Recognition of a mannose-6-phosphate isomerase domain protein by a nanobody

The target is a bacterial mannose-6-phosphate isomerase type II C-terminal domain-containing protein.

Target sequence: MEKEMEKDVRPWGNFVVLGSFISSDGTQVVIKKITVNPGARLSLQSHQKRAENWVRVAGRGLAEVDGREVILKEGQSVFVPVGIKHRLTNTSSKEELVIIEVATGDFDESDIERFADDYGRLD

Starting nanobody, numbered sequentially along the chain: QVQLVESGGGLVQAGGSLRLSCAASGSTSNIFLMGWYRQAPGKQRDFLAVITSRGVIDYADSVKGRFTISRDNAKNTAYLQMNSLKVEDTAVYYCAALDRRRNKLDYWGQGTQVTVSS

In silico complex, binder last:
Amino acid sequence: MEKEMEKDVRPWGNFVVLGSFISSDGTQVVIKKITVNPGARLSLQSHQKRAENWVRVAGRGLAEVDGREVILKEGQSVFVPVGIKHRLTNTSSKEELVIIEVATGDFDESDIERFADDYGRLD
Amino acid sequence: QVQLVESGGGLVQAGGSLRLSCAASGSTSNIFLMGWYRQAPGKQRDFLAVITSRGVIDYADSVKGRFTISRDNAKNTAYLQMNSLKVEDTAVYYCAALDRRRNKLDYWGQGTQVTVSS
Repeated sequence: MEKEMEKDVRPWGNFVVLGSFISSDGTQVVIKKITVNPGARLSLQSHQKRAENWVRVAGRGLAEVDGREVILKEGQSVFVPVGIKHRLTNTSSKEELVIIEVATGDFDESDIERFADDYGRLD
Repeated sequence: QVQLVESGGGLVQAGGSLRLSCAASGSTSNIFLMGWYRQAPGKQRDFLAVITSRGVIDYADSVKGRFTISRDNAKNTAYLQMNSLKVEDTAVYYCAALDRRRNKLDYWGQGTQVTVSS
């Protein structure tokens, strides 16, 4: 089943777009499964036209949102407002961190500003 | 370049306590997160606790309530207070650190042995 979905591989792990739709008010909704390798983290980034909600479904980690650190806990969601700097970190040395992301707004993959990224993708 | 040195390990009877220290040296001004991990014989290195430079803390469920992580940012040192020790806590304990600009948890100490006897 996972091989039938488009997987986008990144230095820190991968993501899979699980689905998308347009809500009745015209807002685009995109749902992703994000998998972060042990000990890895994403670039510090922001998006100008979309917000995100994160729910941890496996593993262990933390989120940075607007300079605040939030431990990813079962039963909680983490909201990332439009324009706000954010980053996910997997604090496990052996297990994957798995997040479901619900993005809402005007979705464009090129809508990204990176502020810290040792993978060579800054600016 | 960050070097991490653990200390405070040793032999202790079950029910006892130990306090581990991890001193960071070198280019320490950008350390975001420090943490403790352990590796029992034949097992993978496992998460115990992390603390950020702002004092945000997470624990593994297996040690919550028995272990306390703390940090002195001025000394670039993290501590692990281990109480109510069990034989199952026997392992090599490793300190780790994450720099604000790095994308991996890739600064590790050499480890310190903790042995809990019944």

All structures and effects on binding described here are computed, and none has been checked by experiment.

L105V, in the binder's CDR3, comes out far behind the starting design in the prediction. The leucine rests against target G39, and the two residues share a backbone hydrogen bond. With valine, no reliable binding mode emerges. Glycine offers no side chain to meet, so the shorter valine may fail to reach it.

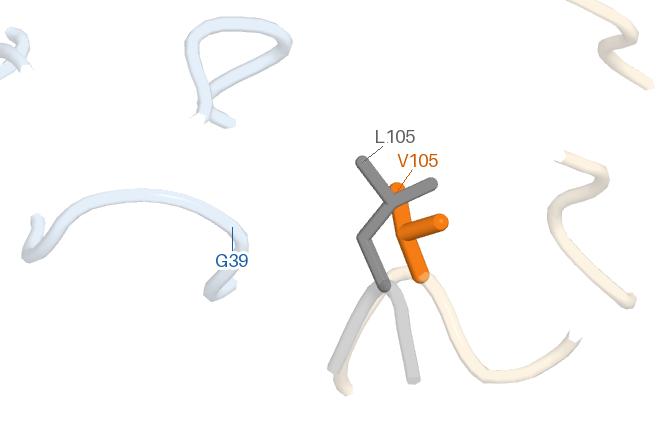
L105V beside target G39, with the old side chain in gray, the new one in orange and target residues in blue. Each close-up shows one of several predicted models, with close polar atoms joined by dashes; the description keeps to bonds found in a majority of the models.

L105F is predicted to be severely damaging, and the complex is again poorly defined. Phenylalanine is hydrophobic and has ample reach, so the fit against target G39 seems to depend on leucine's particular shape.

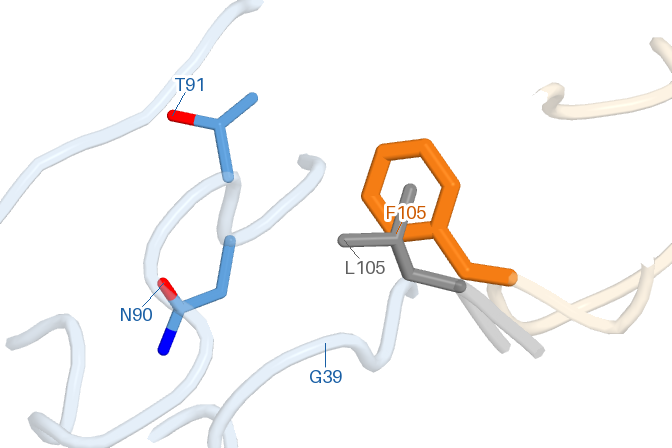
L105F with target G39, N90 and T91.

With Y59E, in CDR2, predicted affinity is lower. The position keeps its backbone hydrogen bond to target R60, and binder D58 gains packing against that arginine, but binder T52 loses its hydrogen bond to target E69. That loss may contribute, although the contacts do not show how the glutamate causes it.

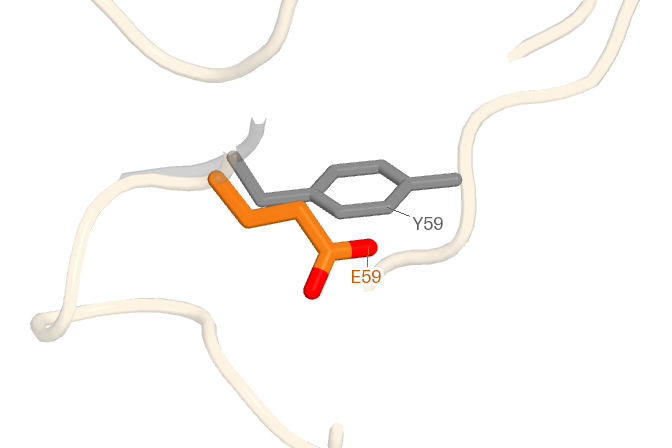
Y59E, with no target residue near enough to be drawn.

R54H + R101L comes out ahead in the prediction. In CDR2, the arginine at 54 only grazes target G67 and E69, whereas the histidine lies against E69 and hydrogen-bonds to it. In CDR3, position 101 remains peripheral, brushing target R41 and D118 before and R41 and A116 afterward. Neighboring binder R100 gains a salt bridge to target E64. The compact histidine plausibly suits E69 better than a long, flexible arginine, but the two substitutions cannot be credited separately. Both are kept, and this design becomes the parent, the best so far and the basis for further changes.

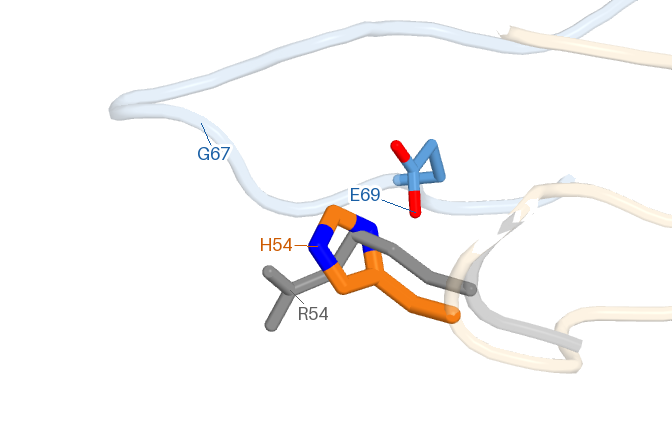
R54H with target G67 and E69.

Y59M is predicted to be tolerated, with essentially no change. The backbone hydrogen bond to target R60 fades to a marginal contact, so neither that bond nor the aromatic ring appears essential. The earlier penalty may be specific to glutamate. The parent retains tyrosine.

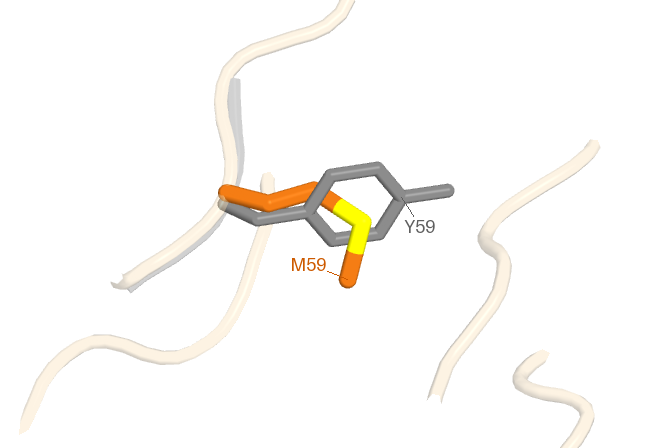
Y59M, with no target residue within drawing range.

Predicted affinity is far lower for T52I, which yields no dependable model of the complex. This CDR2 threonine sits against target E69 and hydrogen-bonds to it. Isoleucine replaces the hydroxyl with a larger hydrocarbon group, probably a poor neighbor for a carboxylate.

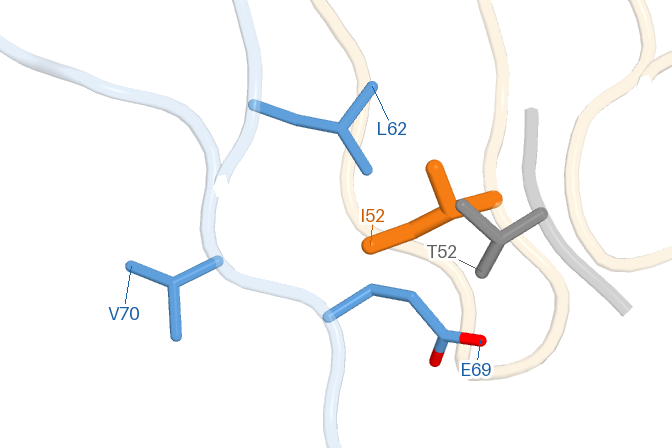
T52I with target L62, E69 and V70.

D58E falls far behind the parent in the prediction, and its placement on the target is uncertain. The CDR2 aspartate forms a salt bridge with target R60 while lying against target I71. Glutamate preserves the charge but adds a methylene group, which suggests that the carboxylate must be held at just the right distance.

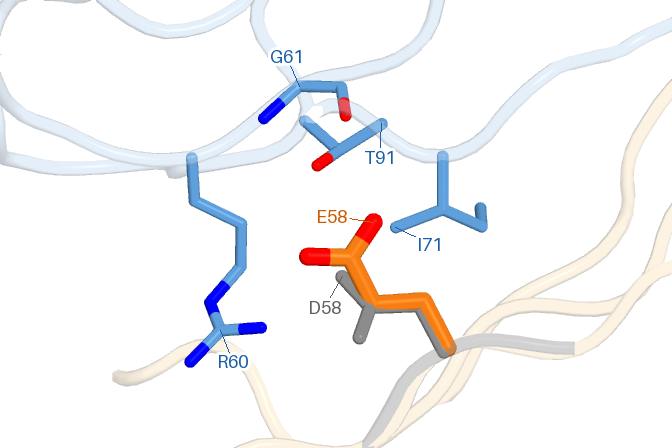
D58E laid onto the parent's pose, with target R60, I71 and T91.

R102W leaves predicted affinity about the same. In the parent, this CDR3 arginine has no persistent contact with the target, and tryptophan only skims target R41 and D118. A large ring seems to offer little where it has nothing to settle against, and it is not carried forward.

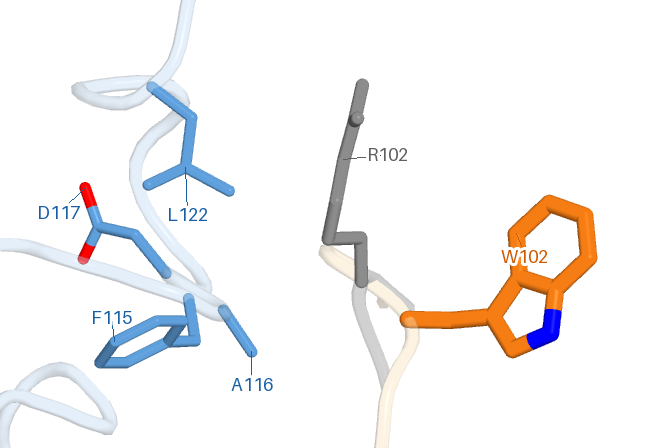
R102W with target F115, A116, D117 and L122.

D58E + K104Y is predicted to be strongly damaging, with no convincing binding mode. The design again lengthens the partner of target R60, and it replaces a CDR3 lysine that lightly contacts target D118. Because D58E alone incurs a large penalty, the effect of the tyrosine is unknown.

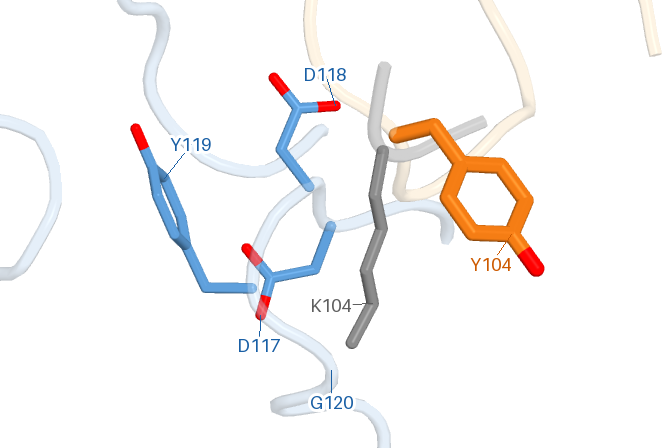
K104Y with target D117, D118, Y119 and G120.

For D58F, predicted affinity is much lower and the complex is unresolved. A phenyl ring could in principle pack against target I71, but it cannot form the salt bridge to target R60. Taken with D58E, this points to a need for both negative charge and small size.

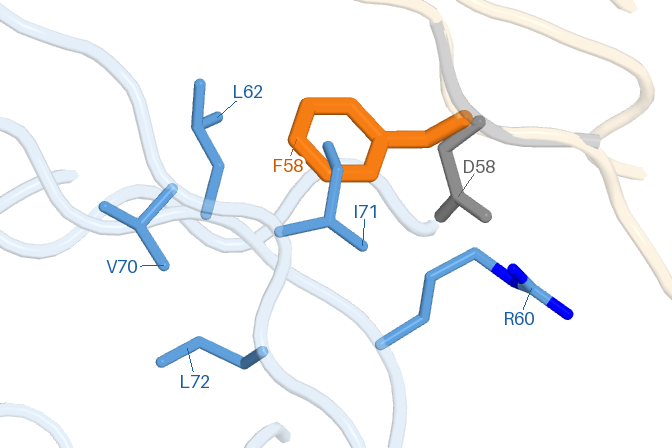
D58F laid onto the parent's pose, with target R60, L62 and I71.

F32D, in CDR1, is predicted to be advantageous. The phenylalanine lies across target L62, E64 and E69, a largely acidic patch. Aspartate gives up that packing and forms salt bridges with target R41 and R87, which apparently outweigh its closeness to the like charge of E64. CDR3 adjusts as well: binder R102 gains a salt bridge to target D118, and binder N103 gains hydrogen bonds to the backbone of target R41, while binder D99 loses its backbone bond to that residue. This design becomes the parent.

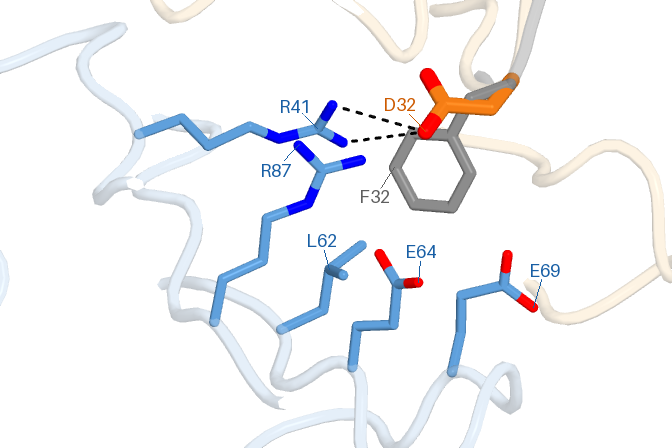
F32D with target R41, L62, E64, E69 and R87.

V50Q + L105D comes out far behind in the prediction, without a credible pose. The CDR2 valine makes only slight contact with target T91, while the leucine covers target G39. Both become polar. Losing the leucine is a likely cause, given the other replacements at 105, but the glutamine may also contribute.

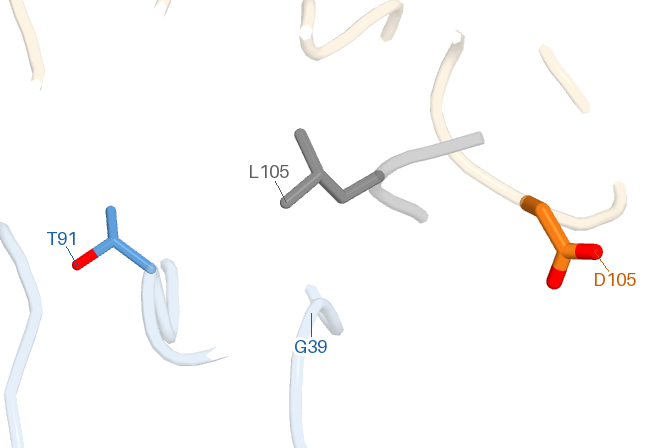
L105D laid onto the parent's pose, with target G39 and T91.

A large drop in predicted affinity follows L33E + D58T, and the binder finds no well-defined position. The CDR1 leucine packs against target L62, a hydrophobic contact that glutamate is ill suited to replace. Threonine at 58 lacks the charge that pairs with target R60. Either change could account for the result.

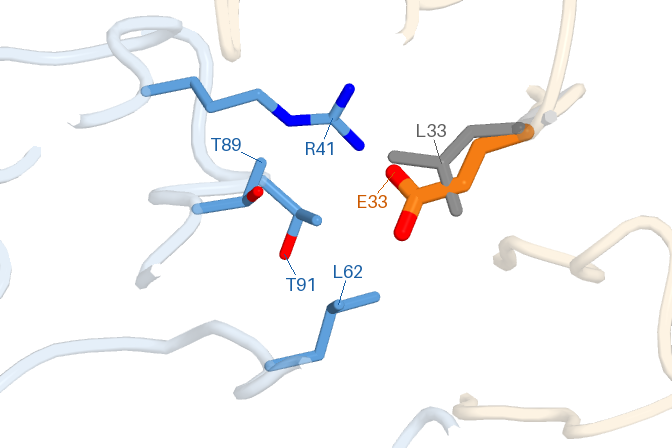
L33E laid onto the parent's pose, with target R41, L62, T89 and T91.

L33R + T52I is predicted to be highly damaging and gives no trustworthy complex. It puts a charge next to target L62 and a purely nonpolar side chain next to target E69. Since T52I is very costly by itself, this design says little about position 33.

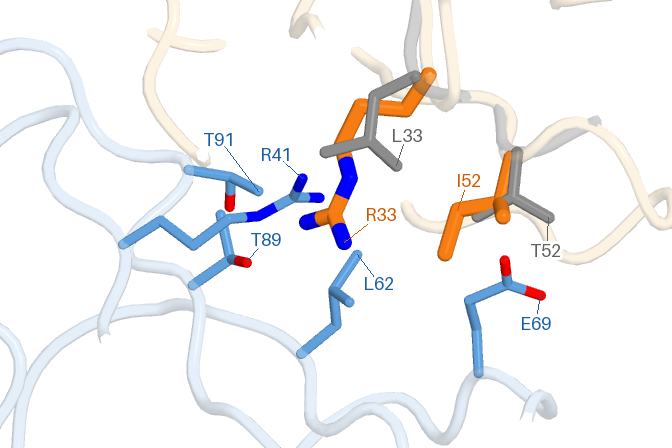
L33R + T52I laid onto the parent's pose, with target R41, L62, E69, T89 and T91.

With R100E, in CDR3, predicted affinity is far lower and the binding mode becomes uncertain. In the current parent, the arginine hydrogen-bonds to target R87 through its backbone, so direct contacts do not explain the loss. One possibility is that glutamate adds too much negative charge near target E64 and binder D32.

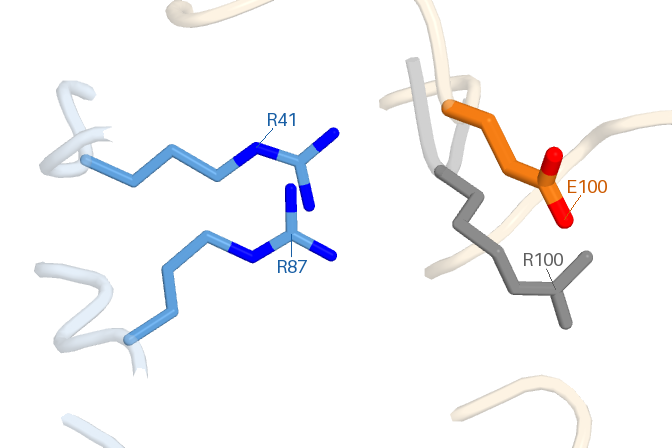
R100E with target R41 and R87.

H54Y trails the parent by a wide margin in the prediction. The histidine's hydrogen bond and packing with target E69 give way to glancing contacts with target G67 and E69. Binder T52 also loses its bond to E69, binder L33 leaves target L62, and binder D32 comes close to the like charge of E69. The larger ring appears to unsettle both CDR1 and CDR2, which supports a specific role for histidine.

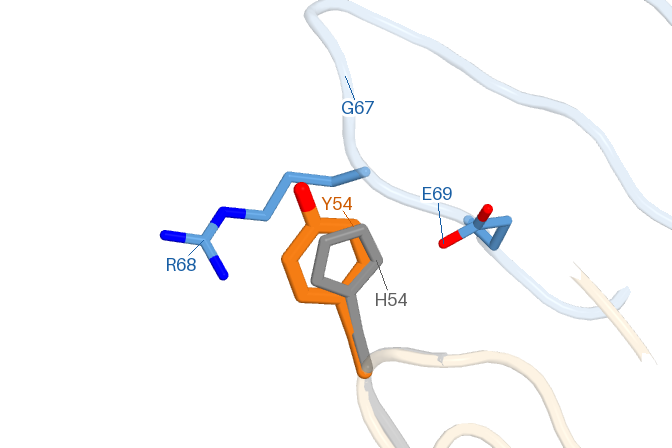
H54Y with target G67, R68 and E69.

Predicted affinity is higher with L98F, in CDR3. Leucine packs only against target R41, whereas phenylalanine extends across target G39, R41 and T89. The broad, flat ring probably covers this surface more fully, enough to offset the loss of binder R102's salt bridge to target D118 and of binder N103's packing on target D117. The substitution is kept.

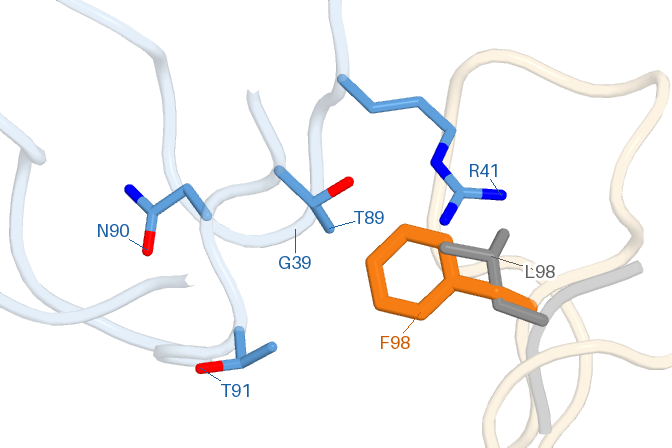
L98F with target G39, R41 and T89.

The best design is therefore F32D + R54H + L98F + R101L, which comes out far ahead of the starting nanobody in the prediction and has a confidently modeled interface.

Final sequence: QVQLVESGGGLVQAGGSLRLSCAASGSTSNIDLMGWYRQAPGKQRDFLAVITSHGVIDYADSVKGRFTISRDNAKNTAYLQMNSLKVEDTAVYYCAAFDRLRNKLDYWGQGTQVTVSS

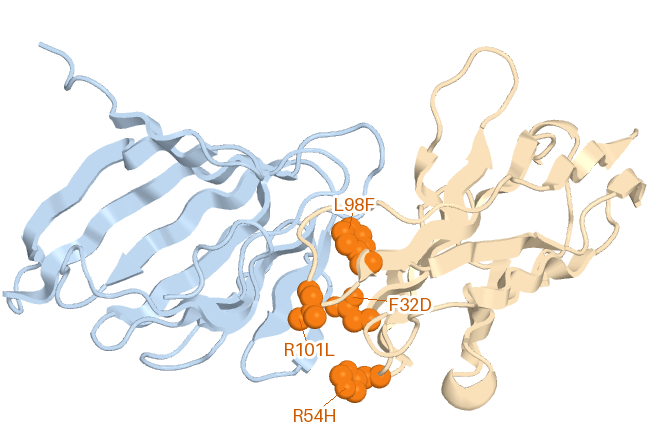
The final complex, with the target in pale blue, the binder in pale orange and the side chains that differ from the start as orange spheres.

Against this target, the predictions favor short acidic side chains facing its arginines: binder D32 at R41 and R87, and binder D58 at R60. Target E69 is best met by compact polar residues, with binder H54 supplying a hydrogen bond and T52 lying alongside. Nonpolar contacts are favored when the shape fits, as with binder F98 across target G39, R41 and T89, and binder L105 against G39. Binder L33 covers target L62, although it is never varied alone.

Other modeled contacts go unchallenged by substitution. Binder N103 hydrogen-bonds to the target backbone at R41, L42 and D118, and framework residues Y37 and Q44 through F47 engage target R60, T91, S93 and K94. Positions 59 and 102 have some latitude, accepting methionine and tryptophan without predicted gain. The predictions argue against lengthening or neutralizing D58, placing isoleucine at 52 or tyrosine at 54, replacing L105 even with the hydrophobic valine or phenylalanine, and introducing glutamate at 59 or 100.